Biochemist: The target is a bacterial tautomerase cis-CaaD-like domain-containing protein: MPLYRCTTPVGTLDDTGRQRIAETITAIHCDLTGAPPTFVHVQFFDGPEPTLHGGIRAGRDATLTDRLIERCVREVGAIAGVEFSMRTTATNASSIFEGGRVFPEPGEEAAWLDAR

The starting binder is an antibody Fv: VH: QVQLTESGPGLVAPSQSLSITCTVSGFSLTSFVVHWVRQPPGKGLEWLVVILFGGSTGYNSALKSRLSISKDNSKSQVFLKMNSLQTDDTAMYYCARLQQDYYWGQGTTLTVSS VL: DIELTQSPATLSVTPGDSVSLSCRASQSVFDFLHWYQQKSHESPRLLIKYASELESGIPSRFSGSGSGTDFTLSINSVETEDFGMYFCQQAWVIKVTFGGGTKLEIK

The two are predicted to dock like this:
């Protein structure tokens, strides 16, 4: 499932702002990917710098990812009144689908991939 | 098949209020957003307002004080209201889904005249 | 608000001519620029998404180019069915805006 994390300084957002951001991120994600809105989750955090992070499924084309970042930074920044930096991380479908396997510890990635 | 259909009053006197209904079929209002766009005769398209699938709204800033939008997901209906109508509000009013595949209603004409 | 300026306001051409229509944004919209055709008494019809992606069912004589602030719709060998209004739309933000349009008319 797509998971977005929105971090802003304390006092940047109120409940109305958070709702607008969550619905806006969800609308952008669904428009670009075709996913249902119920699959998209947005979490809010306090922190010193405005940042967005999007965890999305692996295999998305790079143009789609660029479009996602550009829209999110623009629209979320307009709602919050601050300039965001954003990054995405891809989640391998096989890693999610095979939920019974523990993710490898740091330094075990090669052996874990070979065992697949 | 995806369809949007506007229905409204046709003719309204100045200073009165407009109420227009968009009825949608072929998709859920919980999964897609709906926009309202108007077009004065012989002129371009002017975006008015959007309602998101969760109920959050965005308004054209020049018209925000006169506009409101709401929806009833179970009836598949989106409602546009505009107050304090003037003759330059005369236009074709469209509802549209501008997401993934794009769909426009046929539009409903509003004439504001005394 | 993001303003879109279309030029020229009117293009008068003969069938078979090739034409270019311009859309200029007041700020960068990256590739989030769509093109519509609107014939008299009809709803707008989407031609091109994301500056250059031709919609299914649209003839290949239509093409789009540009990014950032300057965008072009090109029609190679205009046909009689192509006369009408053409609008650009930014889709960078959910509060979409439209250009004022270019009328393509027979000379």
């Amino acid at each position: 499932m797509p998971l977005y994390r929105c971090t802003t300084p304390v006092g940047t957002l109120d409940d109305t702002g958070r709702q607008r951001i969550a619905e806006t991120i969800t609308a952008i994600h669904c428009d670009l990917t075709g996913a249902p809105p119920t699959f998209v989750h947005v979490q809010f955090f306090d922190g010193p710098e405005p940042t967005l992070h999007g965890g999305i499924r692996a295999g998305r084309d790079a143009t789609l990812t660029d479009r996602l970042i550009e829209r999110c930074v623009r629209e979320v920044g307009a709602i919050a009144g601050v300039e965001f930096s954003m990054r995405t991380t891809a989640t391998n479908a096989s890693s999610i689908f095979e939920g019974g396997r523990v993710f490898p510890e740091p330094g075990e990635e090669a052996a874990w991939l070979d065992a697949r | 098949q995806v369809q949007l259909t506007e229905s409204g009053p046709g003719l309204v006197a100045p200073s009165q209020s407009l109420s227009i209904t968009c009825t949608v079929s072929g998709f859920s209002l919980t999964s897609f957003v709906v926009h309202w766009v108007r077009q004065p005769p012989g002129k371009g398209l002017e975006w008015l307002v959007v309602i998101l699938f969760g109920g959050s709204t965005g308004y054209n800033s020049a018209l925000k004080s006169r506009l409101s939008i709401s929806k009833d997901n179970s009836k598949s209906q989106v409602f546009l209201k505009m107050n304090s109508l003037q003759t330059d509000d005369t236009a074709m009013y469209y509802c549209a889904r501008l997401q993934q595949d794009y769909y426009w209603g046929q539009g409903t004409t509003l004439t504001v005249s005394s | 608000d993001i303003e879109l300026t279309q030029s020229p306001a009117t293009l008068s051409v003969t069938p078979g001519d090739s034409v270019s229509l311009s859309c200029r944004a007041s700020q960068s919209v990256f590739d989030f620029l769509h093109w519509y055709q609107q014939k008299s008494h009809e709803s707008p019809r989407l031609l091109i998404k994301y500056a250059s992606e031709l919609e299914s069912g649209i003839p290949s004589r239509f093409s789009g180019s540009g990014s950032g602030t300057d965008f072009t719709l090109s029609i190679n060998s205009v046909e009689t069915e192509d006369f009408g209004m053409y609008f650009c739309q930014q889709a960078w933000v959910i509060k979409v805006t439209f250009g004022g349009g270019t009328k393509l008319e027979i000379k």

Where does it sit?

Structural biologist: On a largely helical surface, with the heavy chain mainly over target residues Gln19 to Pro37 and the light chain over Arg67 to Glu75. H: and L: mark the antibody's chains, each numbered sequentially, and unprefixed residues are the target's. All structures and binding effects here come from evaluating computer models of the interface, not from measurement.

Biochemist: The first round is H:p.Phe53Leu/L:p.Tyr50Asn. H:Phe53, in CDR-H2, rests on Thr26, Ala27 and Pro37, and L:Tyr50, in CDR-L2, lies against Arg67. What's the likely effect?

Structural biologist: Likely a large loss in predicted binding, with no reliable pose. Both substitutions remove an aromatic ring from the interface, so either could be responsible.

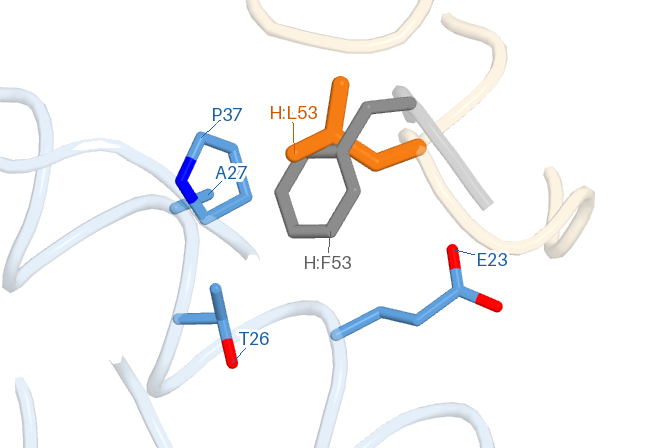
H:p.Phe53Leu overlaid on the starting pose, with the old side chain gray, the new one orange, and target Glu23, Thr26, Ala27 and Pro37 blue. These views use one predicted model apiece and draw its polar contacts as dashes; the description keeps to bonds found in a majority of the models.

Biochemist: In H:p.Ser31Asp/H:p.Gly54Leu, the CDR-H1 serine touches Pro37 and the glycine's backbone hydrogen-bonds to Glu23. Is this variant expected to be worse at binding than the start?

Structural biologist: No, it's predicted to be better, and becomes the current lead. H:Asp31 still touches Pro37. H:Leu54 packs against Glu23 and makes backbone hydrogen bonds to it and Gln19, while H:Phe53's backbone also engages Glu23. A better-seated loop may help, though the substitutions can't be separated here.

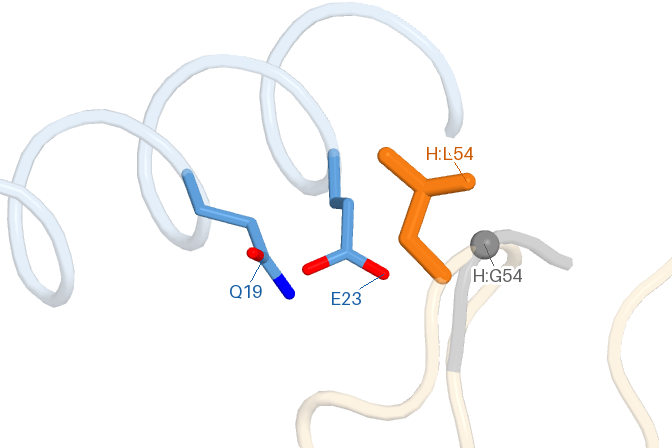
H:p.Gly54Leu beside Gln19 and Glu23.

Biochemist: H:p.Asp31Tyr/H:p.Phe53Asn replaces two residues that touch Pro37. Is it predicted to bind weaker or stronger than the current lead?

Structural biologist: Much weaker, most likely, and the model can't place it with confidence. Small, polar asparagine seems a poor cover for the Thr26, Ala27 and Pro37 patch, but the bulky tyrosine may also interfere.

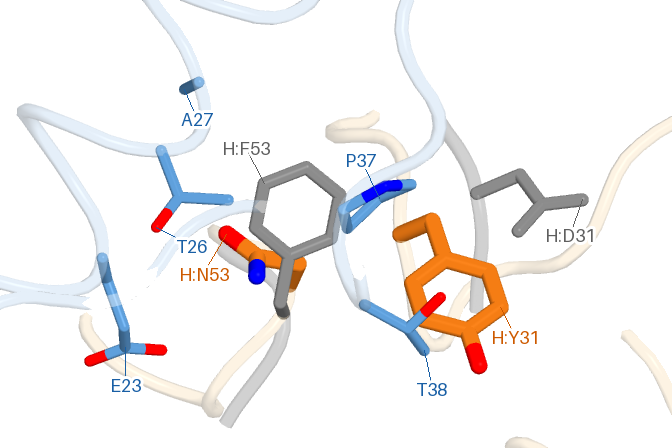
H:p.Asp31Tyr/H:p.Phe53Asn overlaid on the lead's pose near Thr26, Ala27 and Pro37.

Biochemist: H:p.Phe53Ser/L:p.Asp31Asn changes the ring on that patch and a CDR-L1 aspartate that salt-bridges Arg67 near Glu70. Does it hurt or help?

Structural biologist: It's predicted to hurt badly, again leaving no dependable pose. Serine offers little nonpolar surface, and neutral asparagine can't form a salt bridge; either loss could matter.

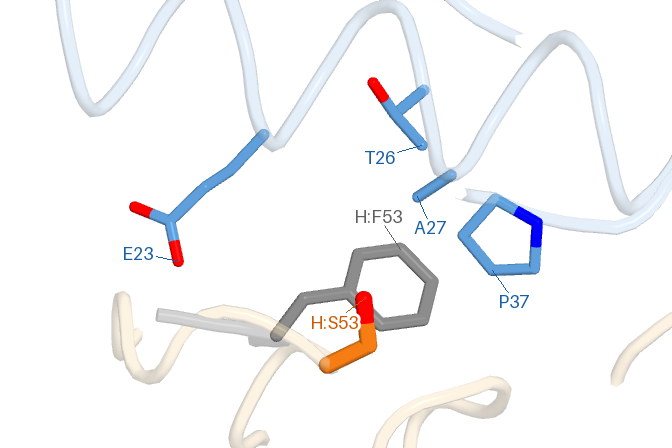
H:p.Phe53Ser overlaid on the lead's pose near Thr26, Ala27 and Pro37.

Biochemist: L:Phe30 leans on Glu70. After L:p.Phe30Val, is the antibody expected to bind more or less avidly?

Structural biologist: Apparently neither; predicted binding is about unchanged, so the lead stays. Valine only grazes Glu70, but L:Trp92 now packs there, perhaps compensating.

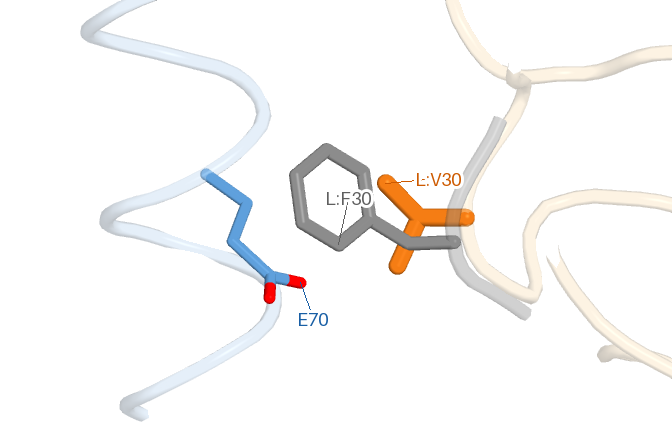
L:p.Phe30Val beside Glu70.

Biochemist: L:Val93, in CDR-L3, sits against Arg74 and Glu75. What's the likely effect of L:p.Val93Thr?

Structural biologist: Likely no real change, and it isn't kept. Threonine has much the same branched shape and touches the same residues, suggesting that shape matters more than polarity here.

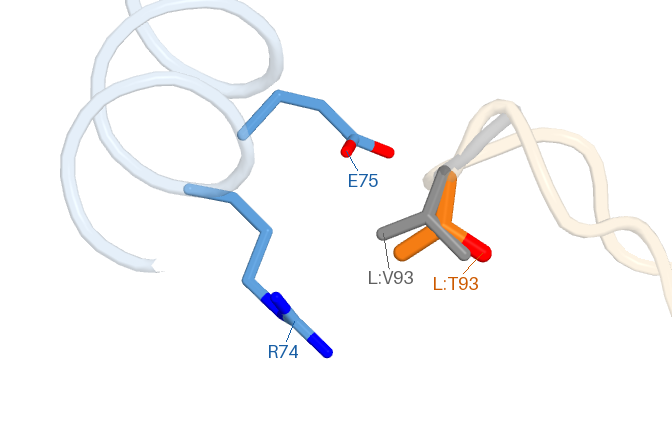
L:p.Val93Thr beside Arg74 and Glu75.

Biochemist: L:Trp92 packs against Arg71 and Arg74, hydrogen-bonds to Glu70's backbone, and uses its own backbone to bond to Arg71. Is L:p.Trp92Phe predicted to be worse at binding than the current lead?

Structural biologist: No, it's computed to be better, and is carried forward. Phenylalanine gives up the bond to Glu70 but packs against Glu70, Arg71 and Arg74, keeping the backbone bond. The smaller ring may fit more comfortably among those long side chains.

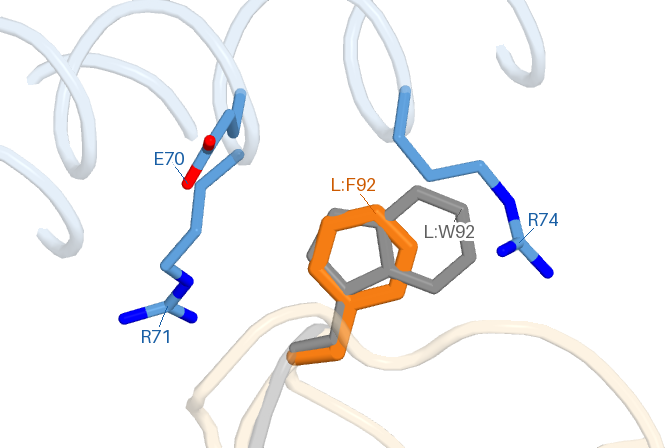
L:p.Trp92Phe among Glu70, Arg71 and Arg74.

Biochemist: H:Ser56 hydrogen-bonds to Glu23 through both side chain and backbone. Would the H:p.Ser56Val variant be expected to bind weaker or stronger?

Structural biologist: Stronger, most likely, making it the current lead. Valine trades those bonds for packing against Gln19, Arg20 and Glu23. Polar residues have nonpolar stems, and covering them may repay exposed hydrogen bonds that compete with water. The predicted gain comes although H:Asp31 loosens from Pro37 and H:Gln100 loses a backbone bond to target Asp31.

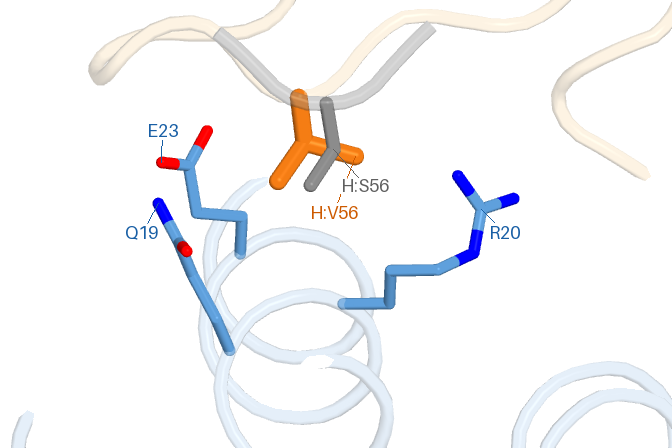
H:p.Ser56Val beside Gln19, Arg20 and Glu23.

Biochemist: L:Asp31 pairs with Arg67, close to the like-charged Glu70. Does L:p.Asp31Glu hurt or help?

Structural biologist: It hurts greatly, by the prediction. Glutamate keeps both the salt bridge and the proximity to Glu70, while L:Gln27 loses a hydrogen bond to Arg74. The extra length may disturb the loop, but the contacts don't fully explain so large a drop.

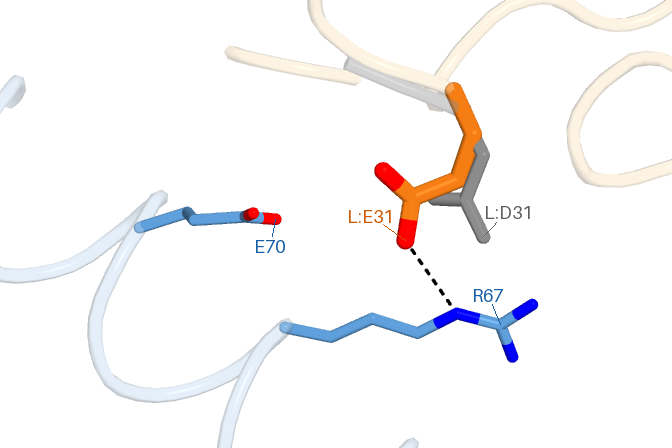
L:p.Asp31Glu beside Arg67 and Glu70.

Biochemist: H:Gln99, in CDR-H3, rests against target Asp31. After H:p.Gln99Tyr, is modelled binding more or less avid?

Structural biologist: Far less avid, it seems, and no convincing pose emerges. A broad, rigid ring may not fit where flexible glutamine does.

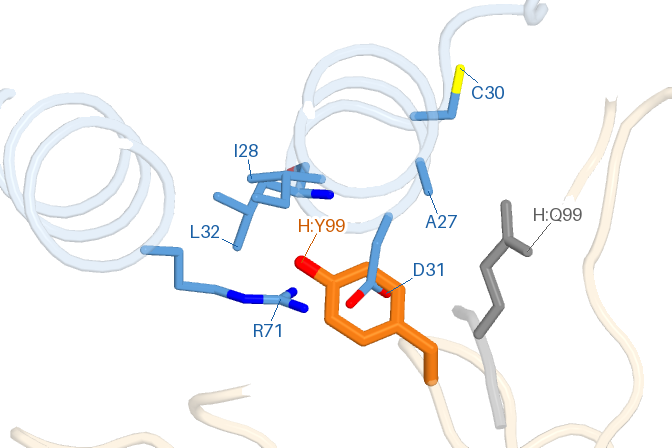
H:p.Gln99Tyr overlaid on the lead's pose near Cys30, Asp31, Leu32 and Arg71.

Biochemist: Take L:p.Val93Thr/L:p.Ile94Leu. The valine touches Arg74 and Glu75; the isoleucine touches Thr24 and Glu75, with a backbone hydrogen bond to the latter. What's the likely effect?

Structural biologist: Likely no real change, so the lead stands. Threonine keeps valine's contacts. Leucine keeps Thr24 and the backbone bond, though it and L:Phe32 stop packing against Glu75 and Glu70, respectively. This stretch seems to tolerate similar-sized replacements.

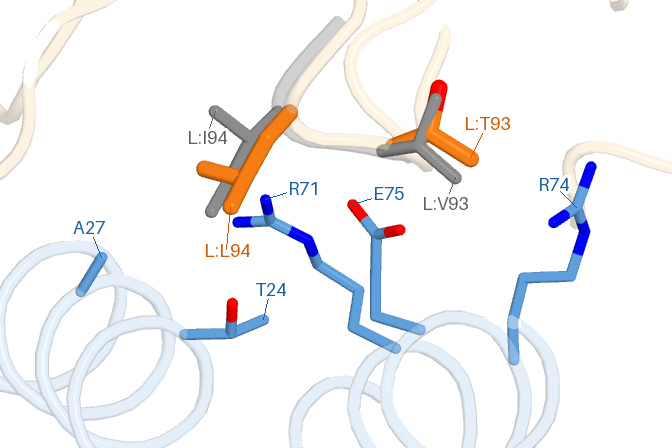
L:p.Val93Thr/L:p.Ile94Leu near Thr24, Arg74 and Glu75.

Biochemist: H:Val56 covers Gln19, Arg20 and Glu23. Is H:p.Val56Pro expected to be worse at binding than the current lead?

Structural biologist: Yes, it's predicted to be worse. Proline still reaches Gln19 and Glu23 but not Arg20, and H:Thr57 loses its backbone hydrogen bond to that arginine. Proline's constrained backbone may move this part of the loop out of position.

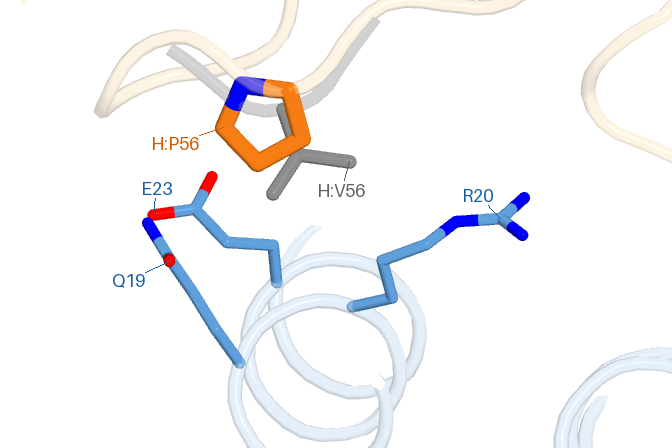
H:p.Val56Pro beside Gln19, Arg20 and Glu23.

Biochemist: In L:p.Phe32Leu/L:p.Ala91Asp, the phenylalanine lies across Arg67, Glu70 and Arg71, and the alanine just brushes Arg71. Is this variant predicted to bind weaker or stronger?

Structural biologist: Much weaker, most likely. The modelled antibody docks differently, with L:Leu32 against His53 and Thr89, and L:Asp91 salt-bridging Arg87. Losing the ring or adding a charge may spoil the original fit, and a new salt bridge elsewhere apparently doesn't make up for it.

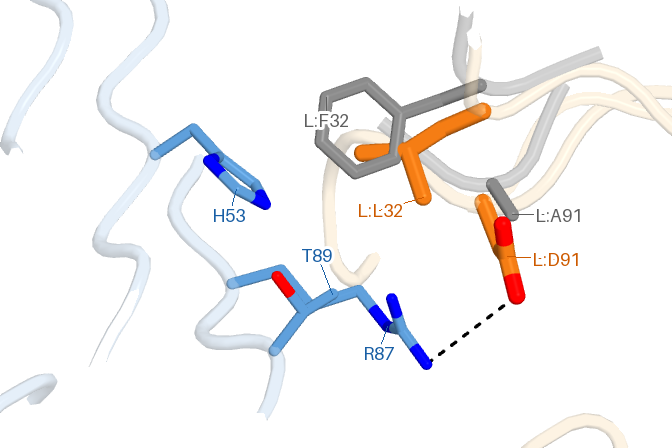
L:p.Phe32Leu/L:p.Ala91Asp near His53, Arg87 and Thr89, with the lead overlaid on the variant's pose.

Biochemist: H:Asp31 now only skims Pro36 and Pro37. Does restoring serine with H:p.Asp31Ser hurt or help?

Structural biologist: It's predicted to hurt severely. Serine has no stable target contact, the pose shifts, and the hydrogen bonds from H:Phe53 to Glu23 and L:Gln27 to Arg74 disappear. Aspartate therefore seems to matter in this lead, though its own faint contacts don't explain why.

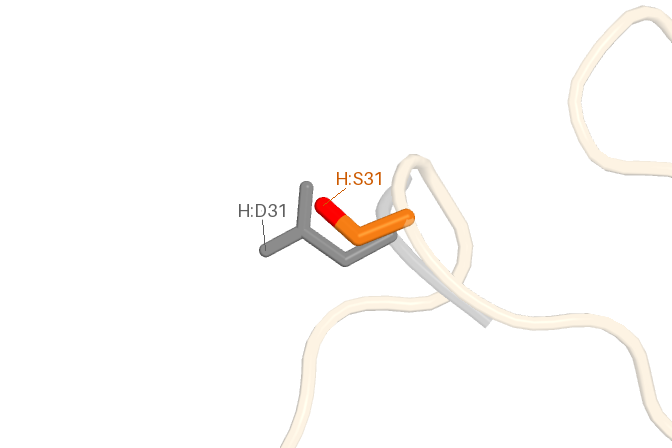
H:p.Asp31Ser with the lead overlaid on the variant's pose and no target residue near enough to draw.

Biochemist: H:Leu54 packs against Glu23 and bonds to it through the backbone, while L:Phe32 spans Arg67, Glu70 and Arg71. After H:p.Leu54Gly/L:p.Phe32Trp, is predicted binding more or less avid?

Structural biologist: Less avid, it seems. Glycine keeps its backbone bond but loses the packing, and H:Phe53's bond to Glu23 goes too. Tryptophan touches Leu32, Arg67 and Arg71 and hydrogen-bonds to Glu70, while H:Asp31 and H:Gln100 regain their earlier contacts. The looser hold on Glu23 may outweigh these additions, or the larger ring may itself be costly.

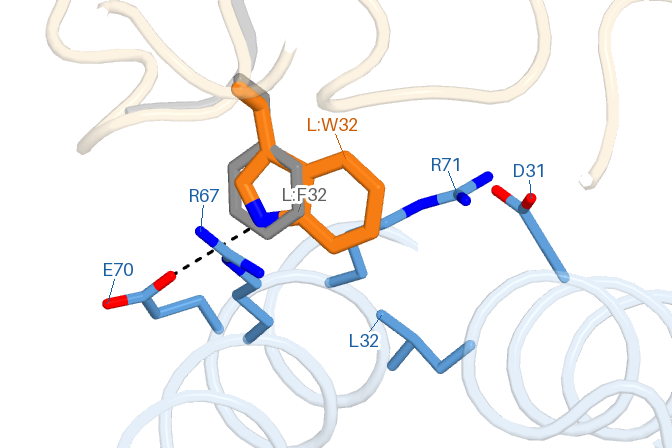
L:p.Phe32Trp near target Leu32, Arg67, Glu70 and Arg71.

Biochemist: H:Leu52 lies against Glu23, and L:Phe92 against Glu70, Arg71 and Arg74. What's the likely effect of H:p.Leu52Asn/L:p.Phe92Gln?

Structural biologist: Likely a large loss, with no trustworthy pose. Both amides could in principle hydrogen-bond to these charged residues, but nonpolar packing appears more valuable at one position or both.

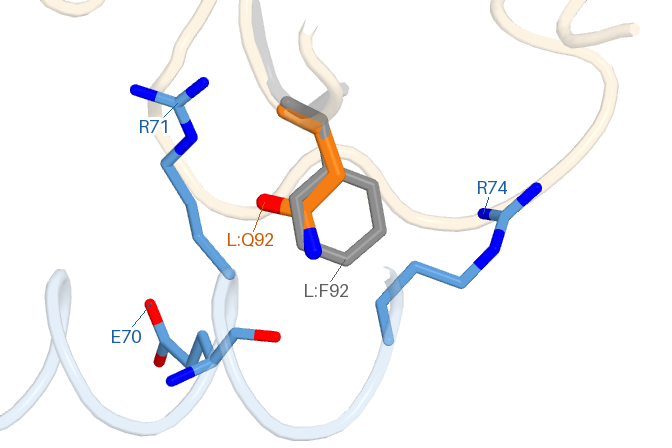
L:p.Phe92Gln overlaid on the lead's pose near Glu70, Arg71 and Arg74.

Biochemist: H:Thr30 grazes Pro37, and H:Phe53 covers Thr26, Ala27 and Pro37 while its backbone bonds to Glu23. Is H:p.Thr30Ile/H:p.Phe53Leu expected to be worse at binding than the current lead?

Structural biologist: Yes, far worse in the prediction. Isoleucine still only grazes Pro37, whereas leucine keeps Pro37 alone of the ring's partners. That suggests leucine is too small to span the patch, though H:Phe53 is never replaced on its own.

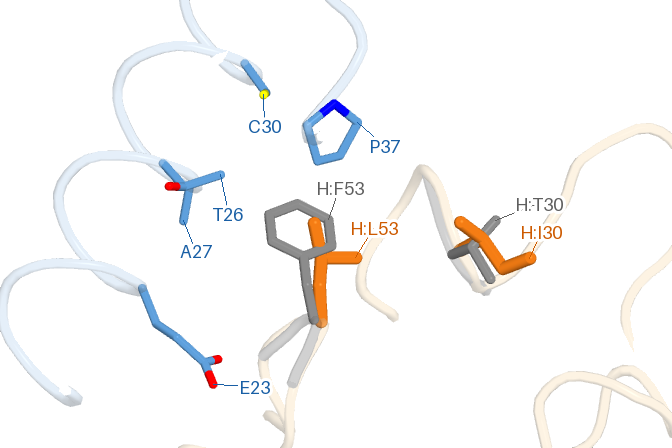
H:p.Thr30Ile/H:p.Phe53Leu near Glu23, Thr26, Ala27 and Pro37.

Biochemist: Which design comes out best overall?

Structural biologist: The one carrying H:p.Ser31Asp/H:p.Gly54Leu/H:p.Ser56Val/L:p.Trp92Phe, which has a confidently modelled interface and is predicted to bind far better than the start: VH: QVQLTESGPGLVAPSQSLSITCTVSGFSLTDFVVHWVRQPPGKGLEWLVVILFLGVTGYNSALKSRLSISKDNSKSQVFLKMNSLQTDDTAMYYCARLQQDYYWGQGTTLTVSS VL: DIELTQSPATLSVTPGDSVSLSCRASQSVFDFLHWYQQKSHESPRLLIKYASELESGIPSRFSGSGSGTDFTLSINSVETEDFGMYFCQQAFVIKVTFGGGTKLEIK

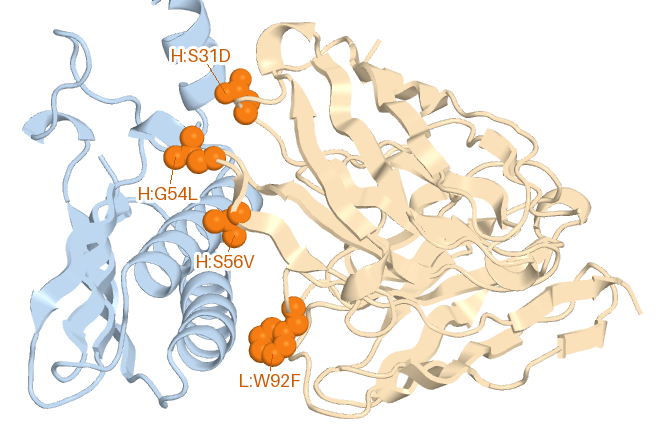
The final complex, with the target pale blue, the antibody pale orange and side chains that differ from the start as orange spheres.

Biochemist: So what does this target want from a binder?

Structural biologist: The predictions favor nonpolar packing against its helices, even over charged residues. On the heavy chain, that means H:Phe53 across Thr26, Ala27 and Pro37, with H:Leu52, H:Leu54 and H:Val56 around Glu23 and backbone hydrogen bonds to Glu23 and Arg20. They also favor keeping H:Asp31, despite its slight contact, and H:Gln99 against target Asp31.

On the light chain, they favor L:Phe92 over tryptophan among Glu70, Arg71 and Arg74, and a short acid, L:Asp31, paired with Arg67. L:Phe32, L:Tyr50 and the salt-bridging L:Glu53 also surround that arginine. L:Phe30, L:Val93 and L:Ile94 tolerate the replacements tried.

They argue against proline for H:Val56, tyrosine for H:Gln99, glutamate for L:Asp31 and a return to serine for H:Asp31. Swapping the interface rings for nonaromatic side chains at H:Phe53, L:Phe32, L:Tyr50 or L:Phe92 also looks costly, though that evidence comes only from paired substitutions.